Antibody Fv designs against a DUF6074 family protein

The target is a DUF6074 family protein from Phyllobacteriaceae, possibly a single domain of it: MQSTVTAFPLSRQQKLVRGIADVLRCKRGDDATLFWRDAAKALMQNLIARGVDARSAQDEVRGLFYAVMGEMEADVQAQKGRAPF

The starting Fv, with each chain numbered sequentially, is: VH: EVQLQESGPSLVKPSQTLSLTCSVTGDSDSDDWWSWIRKFPGNKLEYMGYIIIKDLTLYHPSLKSRISITRDTSKNQHYLQLSSVTTEDTATYYCANWWMSYWGEGTLVTVSA VL: DIVLTQSPATLSVTPGDSVSLSCRASQSVKIFLHWYQQKSHESPRLLIKYTKYLDSGIPSRFSGSGSGTDFTLSINSVETEDFGMYFCQQNDDEPYTFGGGTKLEIK

Backbone model:
């Protein structure tokens, strides 16, 4: 069994977070919810297939939700003329 | 160690709106998705819908015209409203997290004239 | 809607017996199949998530297997506290659905 959790480079995580945020900006209502659900399911299936235990995989999906929301909030601040964080 | 507790009326008349509150306590930092499920007489379970961050919701298609799930994060509560009820809505109603690893105790709601 | 068909509807056993409960999905749900126990006057309790992973605090006599459309919950050496209803549930596609349940009862 291979563990790939510790091999997740920061740049790959950031590209995933931004990619999801970019798509979610273009979605409304149920379309946004379904896209979010599909992204979370794909990540879960991938992590489980790589041998990540189910609880750790759920925690990764939760962390992804926080990161994407933070990315989308930073964009709102930049649009108001504030420096993003 | 999240704890969920449903509250609301146990008897509702046909055509009225059923309103339930789920109170969440315990040490949870999660923006977990919150779910409502009901169990009909005869042990039939139905997943009614969920609410996630930014109040995005998804509802069972048969309920979409009359269901609303909302939340108030300052109170650690989320809510179910089901309008235009009939006797077929008589069920035990549960709130749960999205992973359905934490469930409330359930509350029986009877719809009767 | 994805229909989950559980069999048998009722399974009468003596404590100490080993049993298997079946859940068949009308289309593939991949790994997104979960098992719940519900005893009289209690809330459902998650036993197994993602086909085979025991939830925290669940005894090791429970196990799950299967994939795609055919899933099995196994109880090795049934104990008296195991009697009750068992439901499978899928969250691969909306609406999320439950099986009709299997009642595990004492012979």
């Amino acid at each position: 069994m291979q563990s790939t959790v510790t091999a997740f480079p920061l740049s790959r995580q950031q590209k995933l977070v931004r990619g999801i945020a970019d798509v979610l900006r273009c979605k409304r209502g149920d379309d946004a919810t379904l896209f979010w659900r599909d992204a979370a399911k794909a990540l879960m299936q991938n992590l489980i297939a790589r041998g990540v235990d189910a609880r750790s995989a759920q925690d990764e999906v939760r962390g992804l939700f926080y990161a994407v929301m933070g990315e989308m909030e930073a964009d709102v601040q930049a649009q108001k003329g504030r420096a993003p964080f | 160690e999240v704890q969920l507790q449903e509250s609301g009326p146990s008897l509702v008349k046909p055509s009225q709106t059923l309103s339930l509150t789920c109170s969440v306590t315990g040490d949870s930092d999660s923006d977990d998705w919150w779910s409502w499920i009901r169990k009909f007489p005869g042990n039939k379970l139905e997943y009614m819908g969920y609410i996630i961050i930014k109040d995005l919701t998804l509802y069972h298609p048969s309920l979409k015209s009359r269901i609303s799930i909302t939340r108030d994060t300052s109170k650690n509560q989320h809510y179910l409203q089901l309008s235009s009820v009939t006797t077929e809505d008589t069920a035990t109603y549960y709130c749960a997290n999205w992973w359905m690893s934490y469930w409330g105790e359930g509350t029986l709601v009877t719809v009767s004239a | 809607d994805i229909v989950l068909t559980q069999s048998p509807a009722t399974l009468s056993v003596t404590p100490g017996d080993s049993v298997s409960l079946s859940c068949r999905a009308s289309q593939s749900v991949k790994i997104f199949l979960h098992w719940y126990q519900q005893k009289s006057h209690e809330s459902p309790r998650l036993l197994i998530k993602y086909t085979k992973y025991l939830d925290s605090g669940i005894p090791s006599r429970f196990s799950g297997s299967g994939s795609g459309t055919d899933f099995t919950l196994s109880i090795n050496s049934v104990e008296t506290e195991d009697f009750g209803m068992y439901f499978c549930q899928q969250n691969d596609d909306e609406p999320y659905t439950f099986g009709g349940g299997t009642k595990l009862e004492i012979k």

Every structure here is computed, and every effect on binding is a prediction drawn from the modelled interface rather than a measurement.

The first design carries light-chain D92G and is predicted to associate with the target far less readily than the starting Fv, which remains the template. Asp92 in CDR-L3 holds target Lys41 through a salt bridge and a backbone hydrogen bond. With glycine, the complex cannot be modelled reliably. Glycine can form backbone hydrogen bonds too, so its flexibility may be unsettling the loop that presents this one.

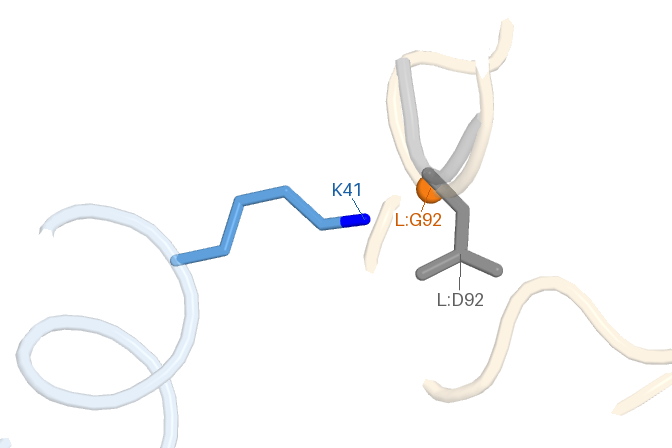
Light-chain D92G, laid onto the template's pose beside target Lys41, with the old side chain gray, the new one orange and the target's residues blue. Only one of the repeated predictions is pictured each time, with dashes for its possible hydrogen bonds; only those that persist from model to model count as bonds in the text.

For heavy-chain L56N, the predicted change in binding is a large decrease. Leu56 in CDR-H2 rests on target Ala32 and Thr33, and the asparagine variant finds no convincing position on the target. A polar amide is probably a poor substitute for leucine against these small, methyl-bearing residues. The template stays.

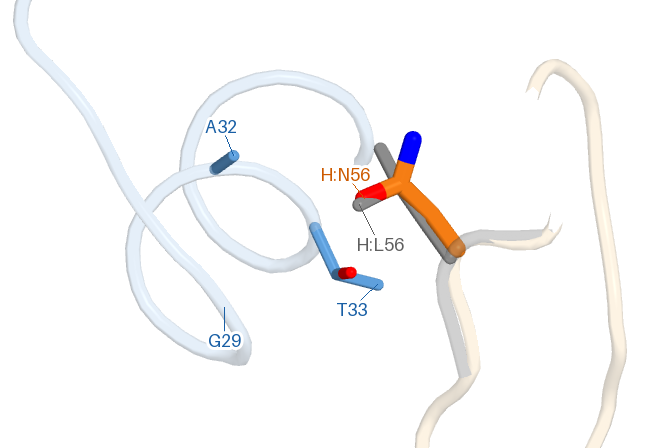
Heavy-chain L56N, laid onto the template's pose near target Gly29, Ala32 and Thr33.

With light-chain F32I, the modelled grip on the target loosens greatly. Phe32 in CDR-L1 lies against target Lys41, where a flat ring can cover the hydrocarbon part of the lysine. Isoleucine is also nonpolar, but shorter and branched, so shape may matter here. The variant's placement is too uncertain to show new contacts, and the mutation is dropped.

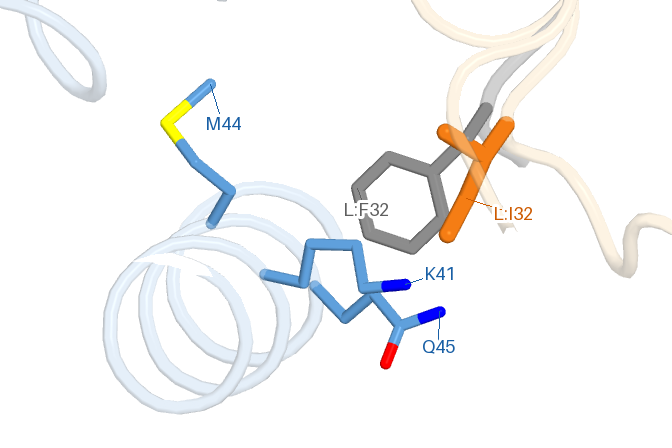
Light-chain F32I with target Lys41, Met44 and Gln45.

When heavy-chain W33E is applied, predicted contact with the target strengthens. Trp33 in CDR-H1 packs against target Trp36 and Phe65. Glutamate still touches Phe65 and now hydrogen-bonds to Trp36. Nearby, heavy-chain Asp32, Ile52 and Ile53 pick up contacts with target Phe65, Thr33 and Val68, respectively, which suggests that removing the bulky indole lets the neighbours settle in. This design becomes the template.

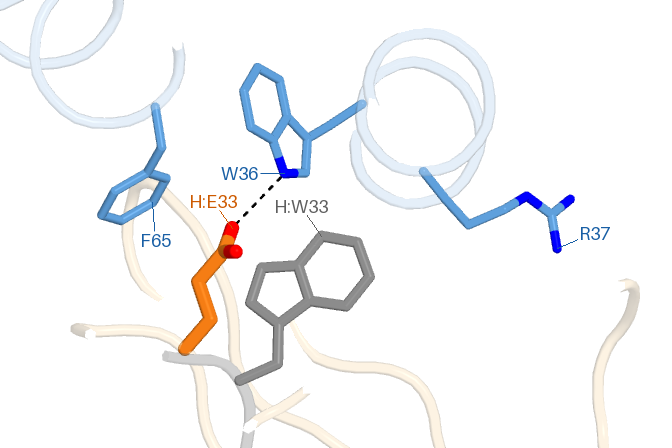
Heavy-chain W33E with target Trp36, Arg37 and Phe65.

Next come heavy-chain E33F, heavy-chain K54Y and light-chain N91D together. The combination is predicted to help binding. Phe33 gives up the hydrogen bond to target Trp36 and packs on Phe65 and Tyr66. In CDR-H2, Lys54 touches target Met72, whereas Tyr54 lies against Trp36 and Met69. Light-chain Asn91 only grazes target Lys41, and Asp91 has no consistent partner.

Around them, heavy-chain Trp98 gains target Phe65, heavy-chain Asp32 leaves Phe65 and takes over the Arg62 salt bridge from Asp31, and heavy-chain Ser30 loses a backbone hydrogen bond to target Tyr66. Aromatic rings plausibly suit this surface of rings and methionine, but the gain cannot be assigned to any one mutation. All three enter the template.

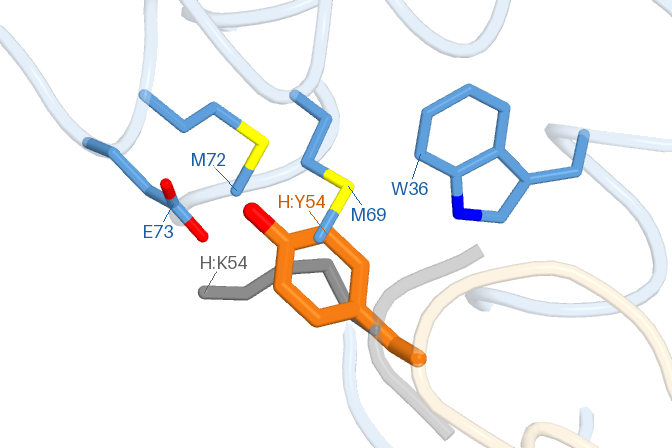
Heavy-chain K54Y with target Trp36, Met69, Met72 and Glu73.

The heavy-chain Y54N design is expected to associate far less readily than the template. Asparagine keeps the contact with target Met69 but no longer reaches Trp36. The tyrosine ring seems to be valuable because it spans both residues, which a short amide cannot do. Tyr54 is kept.

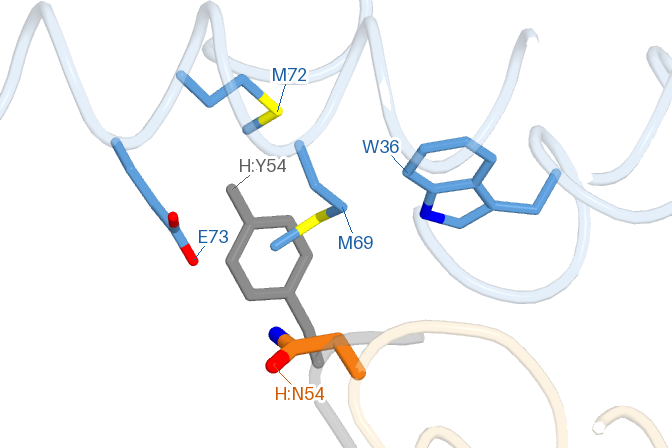
Heavy-chain Y54N with target Trp36, Met69, Met72 and Glu73.

For heavy-chain D32Y, the computed effect on binding is a large decrease. Asp32 in CDR-H1 forms a salt bridge with target Arg62, and both touches and hydrogen-bonds to Tyr66. Tyrosine packs on Tyr66 and Met69 but makes neither polar interaction. Heavy-chain Ile53, Tyr54 and Trp99 also lose target Phe65, Trp36 and Met44, respectively. New hydrogen bonds to target Thr33 and Gln58 elsewhere apparently do not make up for the lost charge and packing. The template stays.

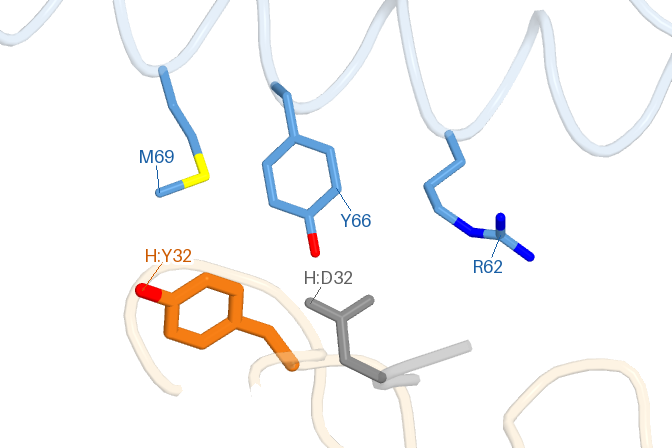
Heavy-chain D32Y with target Arg62, Tyr66 and Met69.

With light-chain D92F, the predicted grip stays about the same. Phenylalanine loses the salt bridge to target Lys41 but keeps the backbone hydrogen bond, and light-chain Lys30 no longer sits close to the like charge of Lys41. Set beside the glycine result, this suggests that the backbone geometry at position 92 matters more than the charge, although relief of the lysine repulsion could be masking a cost. The template retains Asp92.

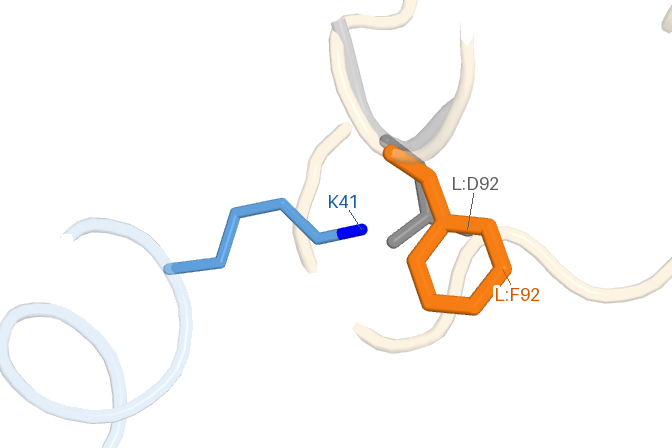
Light-chain D92F with target Lys41.

When heavy-chain L56N is applied to the current template, modelled contact with the target weakens sharply. Here Leu56 packs on target Ala32, Thr33 and Trp36. Asparagine touches only Thr33, to which it hydrogen-bonds. The Fv shifts on the target, and heavy-chain Asp32 loses its hydrogen bond to target Tyr66. In both backgrounds, then, the position appears to prefer nonpolar coverage, and Leu56 stays.

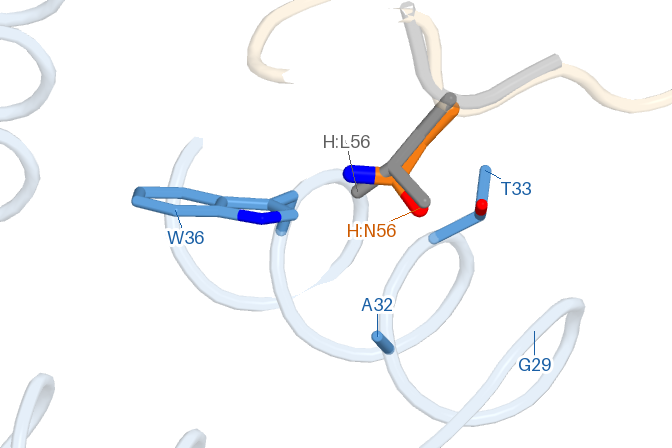
Heavy-chain L56N with target Gly29, Ala32, Thr33 and Trp36.

Next is heavy-chain I53F, which is predicted to hurt binding. Ile53 in CDR-H2 fits among target Trp36, Phe65, Tyr66 and Met69. Phenylalanine keeps these contacts except for Tyr66, and the adjacent heavy-chain Tyr54 comes off Trp36. The site seems to suit a compact branched side chain, with a larger ring crowding its neighbour. The mutation is not kept.

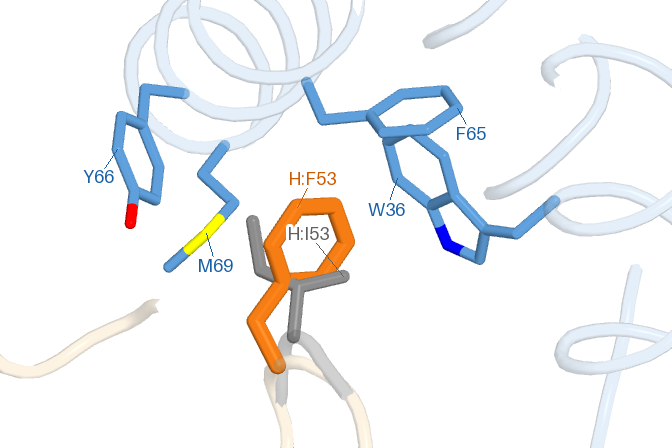
Heavy-chain I53F with target Trp36, Phe65, Tyr66 and Met69.

The light-chain E94D design is predicted to associate more readily than the template. Glutamate and aspartate at this CDR-L3 position both form a salt bridge with target Arg37, and the only added contact is between light-chain framework Lys49 and target Ala54. The shorter acid may hold the same pairing with less flexibility, though the contacts do little to explain the gain. Asp94 joins the template.

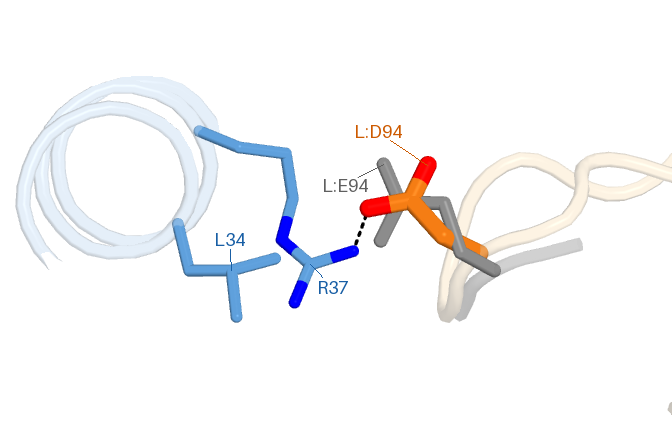
Light-chain E94D with target Leu34 and Arg37.

For heavy-chain Y50N, the expected change in binding is a large decrease. Tyr50 in CDR-H2 packs on target Thr33, while asparagine only brushes Thr33 and Arg37. Other Fv residues move onto that pair, including light-chain Tyr96, which hydrogen-bonds to Arg37. Meanwhile, heavy-chain Phe33 loses target Tyr66, and heavy-chain Ile53 loses both Phe65 and Tyr66. The ring may act as a support that keeps the heavy-chain loops seated, and it is retained.

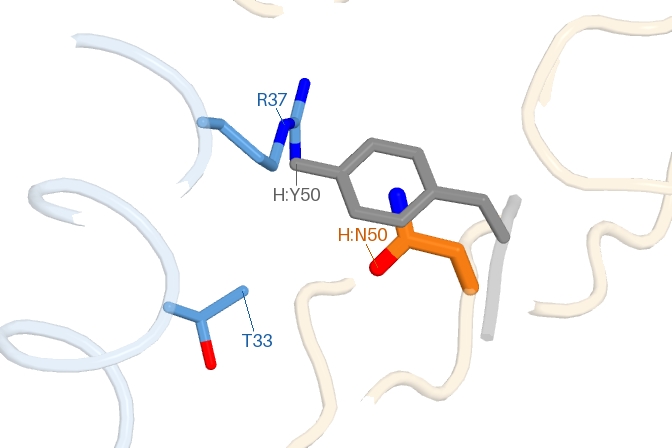
Heavy-chain Y50N with target Thr33 and Arg37.

With heavy-chain D31N, D32W and L56I together, the modelled grip loosens greatly. In the template, Asp31 makes only glancing contact with target Arg62, Asp32 forms the salt bridge to it, and Leu56 packs on target Ala32 and Thr33. The variant yields no dependable arrangement of the complex. Losing the Asp32 charge would be consistent with the D32Y result, but the three mutations cannot be separated. None is carried forward.

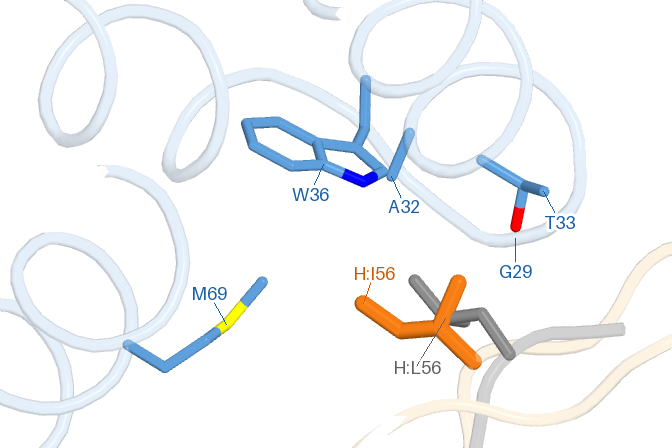
Heavy-chain L56I with target Gly29, Ala32, Thr33, Trp36 and Met69.

When light-chain Y50F is applied, predicted contact with the target weakens greatly. Tyr50 in CDR-L2 packs on target Met44, Ile48 and Ala54, whereas phenylalanine lies against Met44 and Gln58. Heavy-chain Ile53 and Tyr54 lose target Tyr66 and Trp36, respectively, while new polar contacts with Arg62 and Gln58 appear elsewhere. The hydroxyl may help position the ring, but it has no hydrogen bond to the target in this template, so the size of the loss is not well explained. Tyr50 stays.

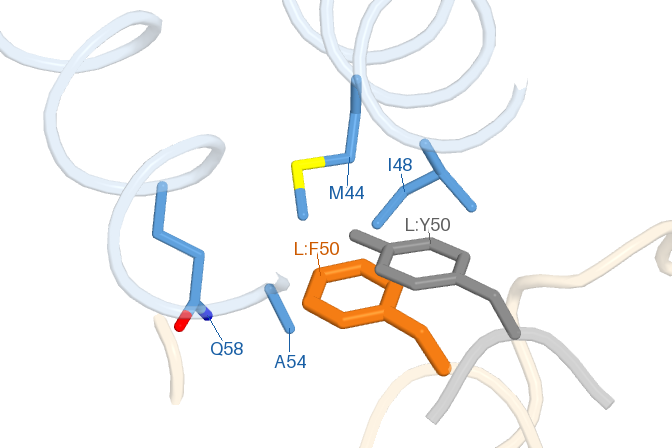
Light-chain Y50F with target Met44, Ile48, Ala54 and Gln58.

Next is heavy-chain F33G, which is expected to hurt binding badly. Phe33 packs on target Phe65 and Tyr66, and glycine makes no lasting contact. Heavy-chain Ile53 also loses Tyr66, while heavy-chain Tyr54 gains target Met72 but gives up Trp36 and its hydrogen bond to Glu73. Since glutamate also serves at position 33, the likely need is for a side chain that reaches Phe65, aromatic or otherwise. The template is unchanged.

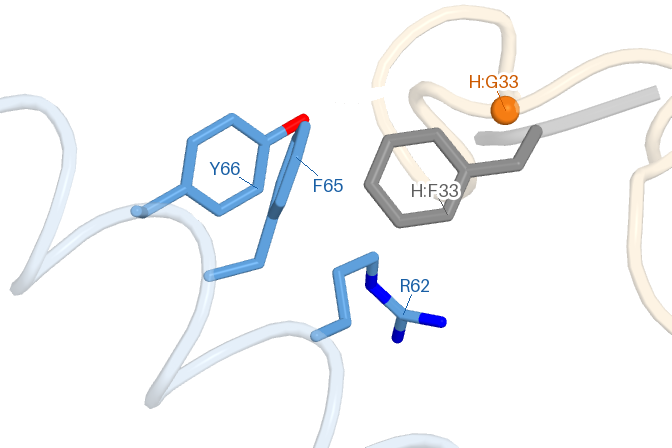
Heavy-chain F33G with target Arg62, Phe65 and Tyr66.

The light-chain D55V design is predicted to associate about as readily as the template. Neither aspartate nor valine at this CDR-L2 position keeps in contact with the target. Elsewhere, heavy-chain Asn97 and Ser101 gain hydrogen bonds to target Gln58, while contacts with target Ala32 and Ala54 are lost. These indirect changes seem to balance, and Asp55 is left in place.

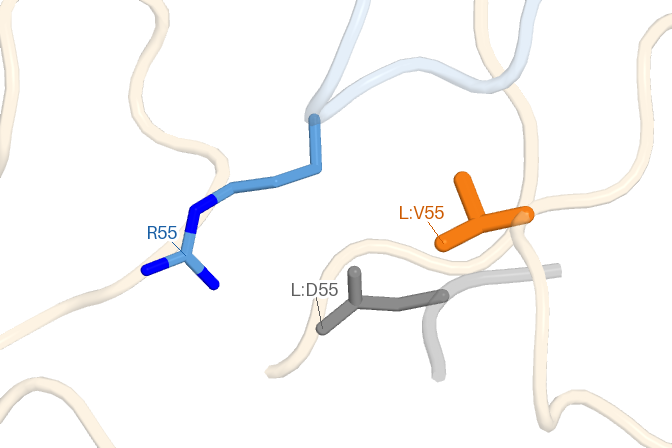
Light-chain D55V with target Arg55.

For heavy-chain L58N, the computed change in binding is essentially none. Leu58 in CDR-H2 packs on target Thr33 and Leu34, and asparagine barely reaches Thr33. Light-chain Asp94 and Tyr96 gain packing on target Arg37, while light-chain Lys49 and Tyr50 lose Ala54. Either the leucine contributes little or the gains at Arg37 offset its loss. The template keeps Leu58.

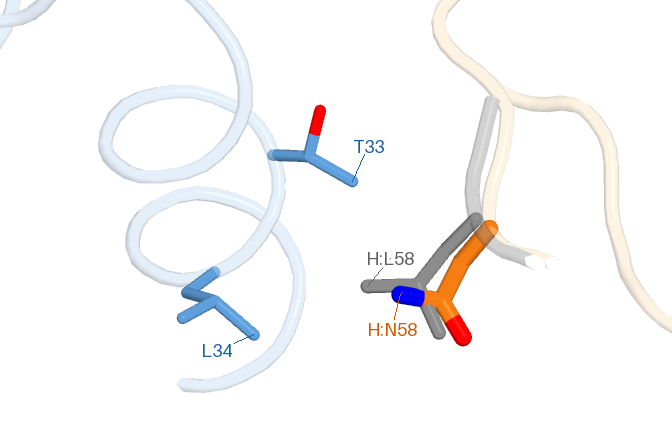
Heavy-chain L58N with target Thr33 and Leu34.

With heavy-chain F33W, light-chain I31P and light-chain D93S together, the predicted grip loosens greatly. Trp33 keeps target Phe65 but trades Tyr66 for Ala40. Pro31 touches target Gln45, as isoleucine does. Ser93 loses the salt bridge that Asp93 makes with target Arg37. Some contacts form elsewhere, but heavy-chain Tyr54, Leu58 and Trp98 come off target Trp36, Thr33 and Phe65, respectively. Crowding by the indole and the lost charge are both plausible causes, though neither is isolated. All three mutations are dropped.

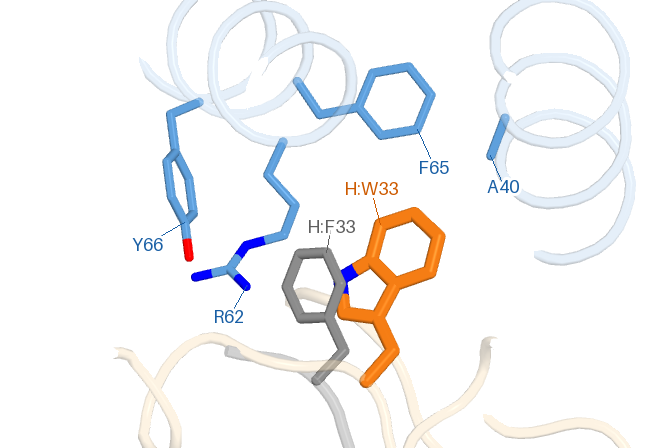
Heavy-chain F33W with target Ala40, Arg62, Phe65 and Tyr66.

The best design overall is the template established by light-chain E94D. Relative to the start, it carries heavy-chain W33F and K54Y and light-chain N91D and E94D. It is predicted to bind far better than the starting Fv, and its interface is modelled with confidence.

Its sequence is: VH: EVQLQESGPSLVKPSQTLSLTCSVTGDSDSDDFWSWIRKFPGNKLEYMGYIIIYDLTLYHPSLKSRISITRDTSKNQHYLQLSSVTTEDTATYYCANWWMSYWGEGTLVTVSA VL: DIVLTQSPATLSVTPGDSVSLSCRASQSVKIFLHWYQQKSHESPRLLIKYTKYLDSGIPSRFSGSGSGTDFTLSINSVETEDFGMYFCQQDDDDPYTFGGGTKLEIK

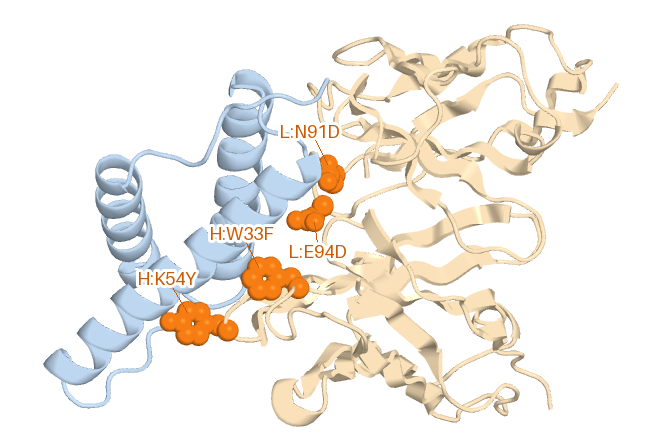
The whole final complex, with the target pale blue, the Fv pale orange and the side chains that differ from the start as orange spheres.

The predictions favor a binder that covers the target's helical patch of Trp36, Phe65, Tyr66 and Met69 with closely fitted, largely nonpolar side chains. On the heavy chain, that means a residue at 33 that reaches Phe65, here phenylalanine, a compact isoleucine at 53, and tyrosine at 54, which also hydrogen-bonds to target Glu73 and the Met69 backbone. Heavy-chain Tyr50 and Leu56 are favored over asparagine around target Ala32 and Thr33. Heavy-chain Trp98 and Trp99 extend the packing toward target Ala40, Met44 and Val61, but remain untested. On the light chain, the models prefer Phe32 against target Lys41 and Tyr50 against Met44, Ile48 and Ala54.

The target's basic residues are best met with short acids: heavy-chain Asp32 for Arg62, and light-chain Asp94, alongside Asp93, for Arg37. At target Lys41, the backbone hydrogen bond from light-chain position 92 appears more important than the salt bridge. Light-chain 55 and heavy-chain 58 tolerate the substitutions tried. The predictions argue against glycine at heavy-chain 33 or light-chain 92, small polar replacements at heavy-chain 50, 54 and 56, and bulky rings at heavy-chain 32 and 53. They also disfavor light-chain F32I and Y50F, where keeping a nonpolar side chain is not enough to preserve the modelled fit.